Changing an antibody Fv against a thiol-disulfide isomerase/thioredoxin from Oxalobacteraceae

Target sequence: MPVLIIDNENRPQLAQILAEDGWVVACLCAAWCGSCREYQTSFTALAHRHPDTRFVWIDIEDQADLMDDLDVDNFPTLLIQRGQIVTFLGPVELDLRLAERIFLAQHTKNPAELAADAFSTAERRKWQSNGNLVLRLQNSASKMSAE

Starting Fv, with heavy (H:) and light (L:) chains each numbered sequentially: VH: EVQLVQSGPELKKPGASVKVSCKASGYTFTEGKINWVRQAPGQGLEWMGWIGTSNSKTTYADDFKGRFVFSLDTSVSTAYLQISSLKAEDTAVYYCERRRYDSNWGQGTLVTVSS VL: DIQVTQSPSSLSASVGDRVTITCITSTDKFFELNWYQQKPGKVPKLLISGASILQPGVPSRFSGSGSGTDFTLTISSLQPEDVATYYCLQITIKFSTFGQGTKVEIK

Predicted complex (target, then binder):
């Protein structure tokens, strides 16, 4: 599958995948970041190798209403989520092999293992409240509808 | 073509306020952020902070917390810098800047604060 | 508090000389480092992004290198139109910090 570049029109696609307990791998970046531009080729290659998972690209400055309070201090950053569980949130090196290892370490786990890991440390628990795309998509949609 | 067009020069007395405008064109204004940069006469560039154009979230450098306020009017694709309680040391050229894979600068606005 | 130190603060060189400007940051956290040129009376112009990526229309005599905390802008053969003040800019997700600038003049 091609990488989905998140914009205001395609957020429902992302929400639907997660609502169906699907896997999403998001790369968090900004346009001014040269490391991000270099990484985009590797991320696209990774997406091609794993067509059963939805790979998305999120510019956190263009999508600031969705992402603005996420505590990201480095680029590129991977956010890996299945359904409502954030399985990984962290910076990555510009190496396709490392990113794939991180993805497969999450993707091979069953739901009970993923849930156990999600609460295993204070940092991982913080991922669930802070990095959860389902919550962020719901909050963004609710805010627009309330008008 | 991306353009940032700033309001004209201002001459003010100490204690007054000023509002500098930065009108953007040639791109989707609500993507990214607008940076503000100060350059006092004969001095270097000084980053003041930014405003996110999709959510109006602001970040200020430490030296610019207080009297300096960034704002937007997205209906006219315009960012604003307001400086209150002007002091002589606020005399400078103020730039707006859009930074993505390139860098686009306004022409600068000279604010002069003099008795 | 992130600090960015440029050196030298000024330099004077002959046409054709190799010029080197150094930018040292107080942190090696992942970030973007850009180089800007400001000619007298003009707005700043981006020369190099990502430490080493030359912007379109910038002469090939300009180059950038470095990683971690140490970065260098090089002008391989100084030309009269290169008289300007040069700034490095460190960019993080929240903050940006300019170096103090390096004024380049012709002897």
């Amino acid at each position: 599958m091609p990488v989905l570049i998140i914009d205001n029109e395609n957020r429902p696609q992302l929400a639907q995948i997660l609502a169906e307990d699907g896997w999403v791998v998001a790369c968090l970046c900004a346009a001014w970041c040269g490391s991000c531009r270099e990484y985009q080729t590797s991320f696209t290659a990774l997406a091609h190798r794993h067509p059963d998972t939805r790979f998305v690209w999120i510019d956190i400055e263009d999508q600031a209403d969705l992402m603005d309070d996420l505590d990201v201090d480095n680029f590129p950053t991977l956010l890996i989520q299945r359904g409502q569980i954030v399985t990984f949130l962290g910076p990555v090196e510009l190496d396709l092999r490392l990113a794939e290892r991180i993805f497969l370490a999450q993707h091979t786990k069953n739901p009970a293992e993923l849930a156990a890991d999600a609460f295993s440390t204070a940092e991982r628990r913080k991922w669930q409240s802070n990095g959860n795309l389902v919550l962020r998509l719901q909050n963004s949609a609710s805010k627009m509808s309330a008008e | 073509e991306v353009q940032l067009v700033q309001s004209g020069p201002e001459l003010k007395k100490p204690g007054a306020s000023v509002k500098v405008s930065c009108k953007a064109s040639g791109y989707t204004f609500t993507e990214g952020k607008i940076n503000w940069v100060r350059q006092a006469p004969g001095q270097g560039l000084e980053w003041m902070g930014w405003i996110g154009t999709s959510n109006s979230k602001t970040t200020y450098a430490d030296d610019f917390k207080g009297r300096f306020v960034f704002s937007l009017d997205t209906s006219v694709s315009t960012a604003y810098l307001q400086i209150s309680s002007l002091k002589a040391e606020d005399t400078a050229v103020y730039y707006c800047e859009r930074r993505r894979y390139d860098s686009n600068w306004g022409q600068g606005t000279l604010v002069t604060v003099s008795s | 508090d992130i600090q960015v130190t440029q050196s030298p603060s000024s330099l004077s060189a002959s046409v054709g000389d190799r010029v080197t400007i150094t930018c040292i940051t107080s942190t090696d956290k992942f970030f973007e480092l850009n180089w800007y040129q400001q000619k007298p009376g003009k707005v700043p112009k981006l020369l190099i992004s990502g430490a080493s990526i030359l912007q379109p229309g910038v002469p090939s005599r300009f180059s950038g290198s470095g990683s971690g905390t140490d970065f260098t802008l090089t002008i391989s053969s100084l030309q009269p139109e290169d008289v300007a003040t040069y700034y490095c800019l460190q960019i993080t997700i929240k903050f940006s910090t300019f170096g103090q600038g390096t004024k380049v003049e012709i002897k």

Every structure and outcome here was predicted by computer, and none was measured in a laboratory.

Round 1. The L:I93Y variant's predicted grip on the target was looser than that of the starting design, the first reference. In CDR-L3, isoleucine had packed along the target loop from V72 to F75. Tyrosine kept only V72 of these, reaching instead to I60 and hydrogen bonding to the D68 and L70 backbones. These and small gains elsewhere apparently could not replace the original fit.

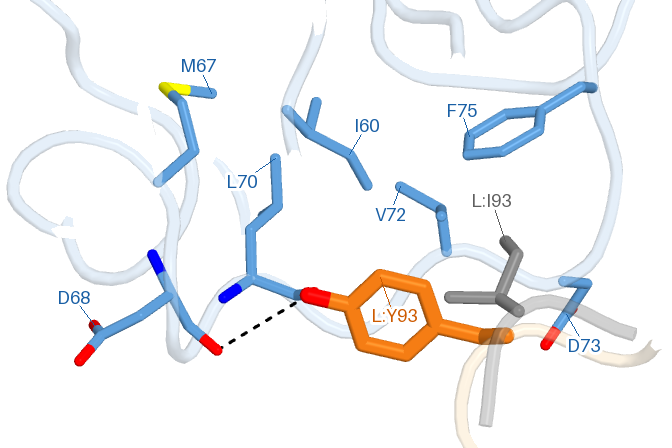
L:I93Y near target I60, D68, L70 and V72, with the old side chain gray, the new one orange and target residues blue. Here and below, any dashes link polar atoms that lie close in one sampled model; the discussion ignores those that don't recur across predictions.

Round 2. For predicted binding, H:G32K was severely detrimental. This CDR-H1 glycine had made a backbone hydrogen bond to target D62, whereas the variant could not be placed reliably on the target. Although lysine complements the nearby acids, there may have been no room for it.

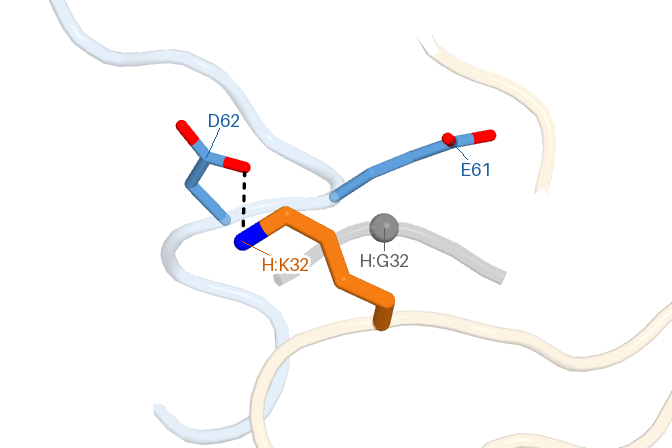
H:G32K with target E61 and D62.

Round 3. When L:F30M was introduced, the computed verdict for binding was essentially no change. Phenylalanine and methionine both rested against target N74, suggesting that this CDR-L1 contact did not need an aromatic ring. The reference stood.

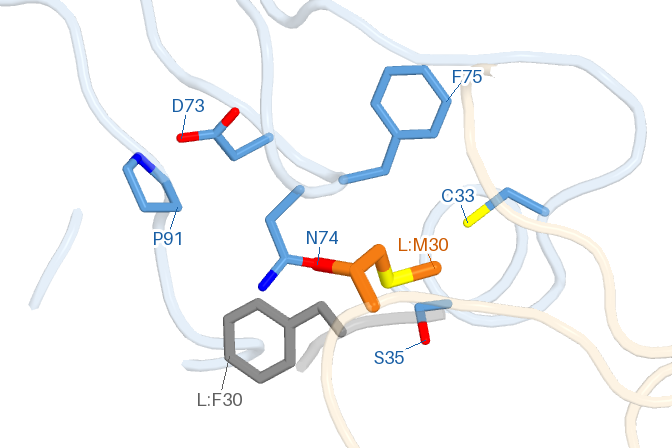
L:F30M near target D73, N74 and F75.

Round 4. H:T30H against the reference was about a tie in predicted binding. Threonine and histidine alike only grazed target D62, so this CDR-H1 position probably contributed little. Threonine stayed.

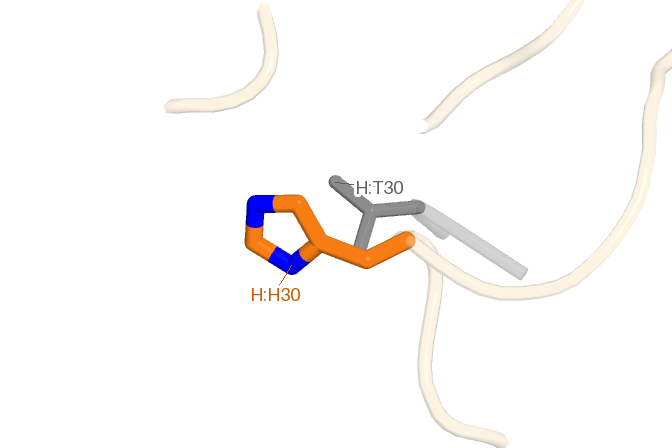
H:T30H, with no target residue close enough to be drawn.

Round 5. All told, the L:F31T variant was predicted to bind more strongly, and it became the reference. The CDR-L1 phenylalanine had made no consistent target contact. Threonine packed against target W32, C33 and F75 and hydrogen bonded to N74. Small, and bearing both a methyl and a hydroxyl, it seemed to suit this partly aromatic, partly polar patch.

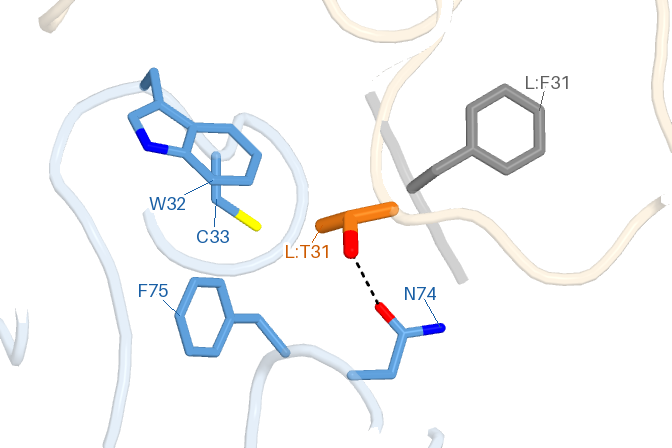
L:F31T with target W32, C33, N74 and F75.

Round 6. With H:K33N and H:R100L together, the modelled grip was far looser than before. H:K33 in CDR-H1 had formed a salt bridge with target E61, and H:R100 in CDR-H3 another with D62 while packing on A31. The variant had no dependable binding pose. Removing both positive charges facing this acidic loop was a likely cause, though the round could not separate their effects.

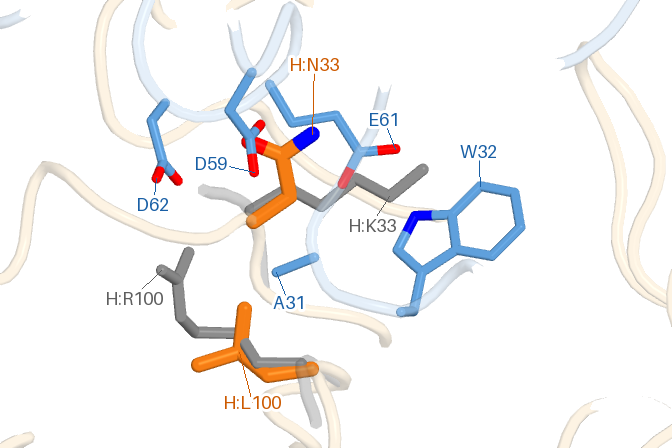
H:K33N and H:R100L, laid onto the reference pose, near target A31, E61 and D62.

Round 7. H:G32W was highly detrimental to computed binding. Glycine's backbone hydrogen bond to target D62 gave way, as with lysine, to an uncertain pose. Since tryptophan is uncharged, the shared problem looked like bulk, or the loss of glycine's backbone freedom.

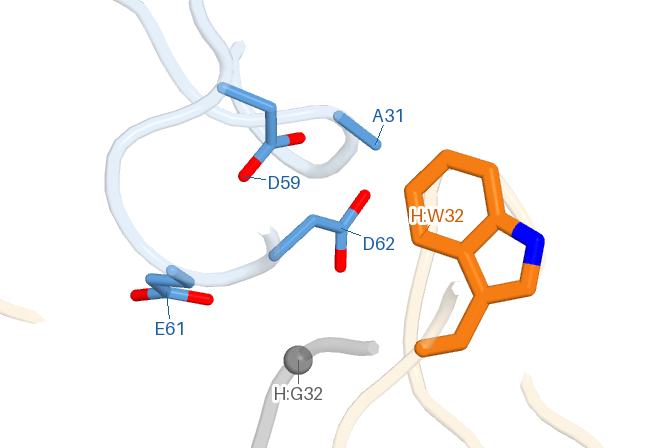
H:G32W near target D59, E61 and D62.

Round 8. With H:S54R, the predicted verdict for binding was improvement, making this the new reference. The CDR-H2 serine had only brushed target E61, D62, A64 and D65. Arginine hydrogen bonded to N8 and the D62 backbone and packed against A64 and D65. Its reach and positive charge plausibly suited this acidic surface enough to outweigh the like charge of nearby target R11.

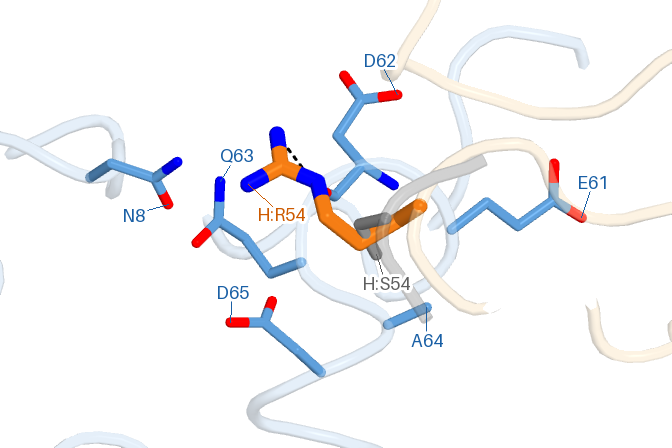
H:S54R with target N8, D62, A64 and D65.

Round 9. L:I53D roughly tied with the reference in modelled binding and was not kept. The CDR-L2 isoleucine had leaned on G34 and E38 in a target helix. Aspartate made no lasting contact, and a backbone hydrogen bond from L:F30 to target N74 also disappeared. These contacts evidently counted for little.

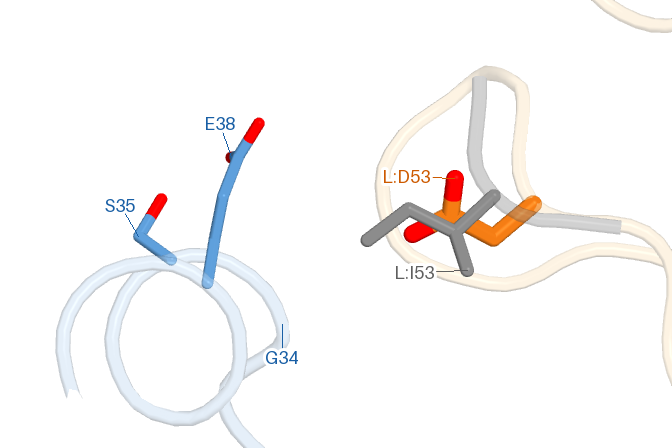
L:I53D with target G34, S35 and E38.

Round 10. Overall, the H:R100S variant was expected to bind much more weakly. Arginine's salt bridge to target D62 and packing on A31 were reduced to glancing contact with A31 and W32. L:F30, L:T31 and L:I93 also lost contacts with target N74, although H:Y101 gained a backbone hydrogen bond to A31. The arginine therefore seemed to steady the wider interface.

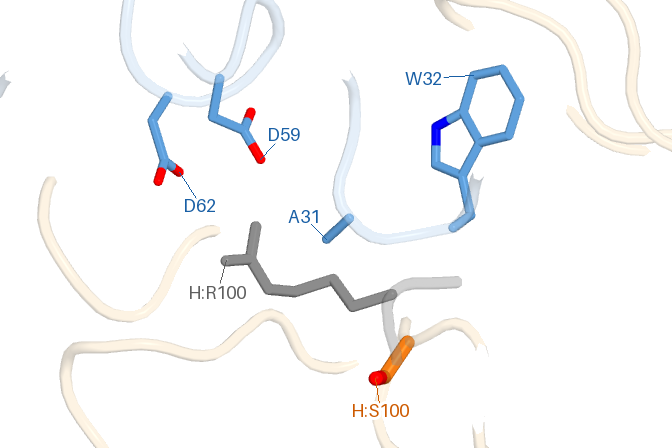
H:R100S with target A31, W32, D59 and D62.

Round 11. With H:E31N and L:I53F together, the predicted grip was tighter, and both changes entered the reference. In CDR-H1, asparagine kept glutamate's packing on target D62 without placing one negative charge beside another. In CDR-L2, phenylalanine kept the contact with target E38 but not G34. H:Y101 gained a backbone hydrogen bond to target A31. Relief of repulsion was a plausible explanation, but neither change was tested alone.

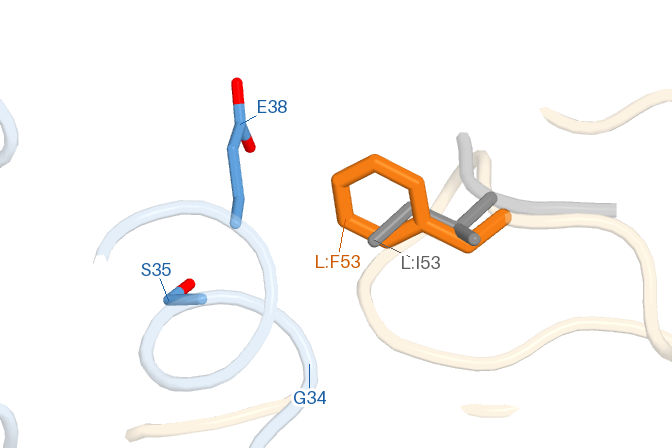
L:I53F with target G34, S35 and E38.

Round 12. L:I93Y, made on the updated reference, was detrimental to predicted binding. Of isoleucine's contacts along target V72 to F75, tyrosine retained only F75. It sat differently than in round 1, yet both times covered less of the loop, suggesting that the compact, branched side chain fitted better.

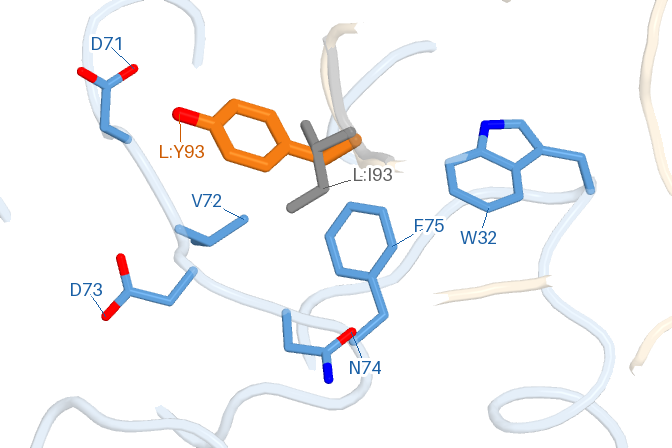
L:I93Y beside the target stretch from D71 to F75.

Round 13. When H:G32L was introduced, the computed verdict for binding was major impairment. Leucine lost glycine's backbone hydrogen bond and scarcely reached target D62. H:N31 also lost its packing on D62, and H:R54 moved away from target N8 and R11. The added side chain probably pushed this part of the heavy chain off the target.

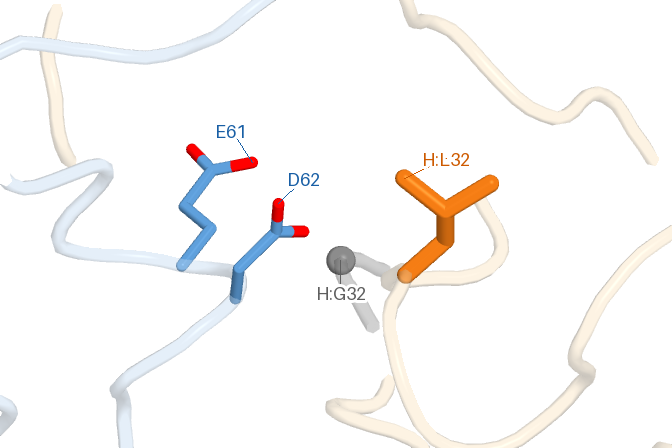
H:G32L with target E61 and D62.

Round 14. Pairing H:G32R with L:E32S left a large advantage to the reference in predicted binding. The glycine had hydrogen bonded to target D62, while L:E32 in CDR-L1 had packed on W32 and C33 and hydrogen bonded to the G34 and S35 backbones. No trustworthy pose emerged. Given the earlier glycine replacements, H:G32R might have been enough to cause this, leaving the effect of L:E32S unknown.

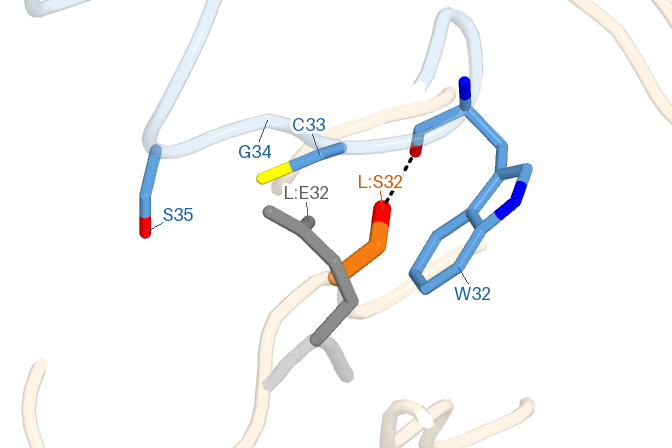
L:E32S with target W32, C33, G34 and S35.

The best design was the round 11 reference, carrying H:E31N, H:S54R, L:F31T and L:I53F. It had a confidently modelled interface and was predicted to bind far better than the start.

Final sequence: VH: EVQLVQSGPELKKPGASVKVSCKASGYTFTNGKINWVRQAPGQGLEWMGWIGTRNSKTTYADDFKGRFVFSLDTSVSTAYLQISSLKAEDTAVYYCERRRYDSNWGQGTLVTVSS VL: DIQVTQSPSSLSASVGDRVTITCITSTDKFTELNWYQQKPGKVPKLLISGASFLQPGVPSRFSGSGSGTDFTLTISSLQPEDVATYYCLQITIKFSTFGQGTKVEIK

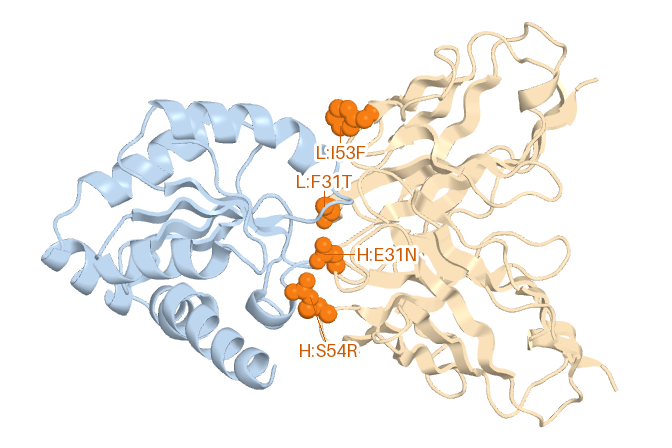
The whole final complex, with the target pale blue, the binder pale orange and side chains that differ from the start as orange spheres.

Against the target's acidic stretch from E61 to D65, the predictions favored positive side chains and a close backbone approach. H:R100 paired with D62, and H:R54 formed a salt bridge with D65 in the final model. H:K33 paired with E61, though it was never changed alone. Glycine at H:32 held the backbone hydrogen bond to D62, and neutral asparagine at H:31 was favored only in combination with L:F53.

Around target W32 and the V72 to F75 loop, the predictions favored compact, branched side chains: threonine at L:31 and isoleucine at L:93. H:R99, L:I91 and L:E32 also packed on W32, without being tested individually. H:30, L:30 and L:53 appeared more tolerant. The things to avoid, by these predictions, were bulky residues at H:32, loss of the arginine at H:100, and the aromatic rings tried at L:31 and L:93.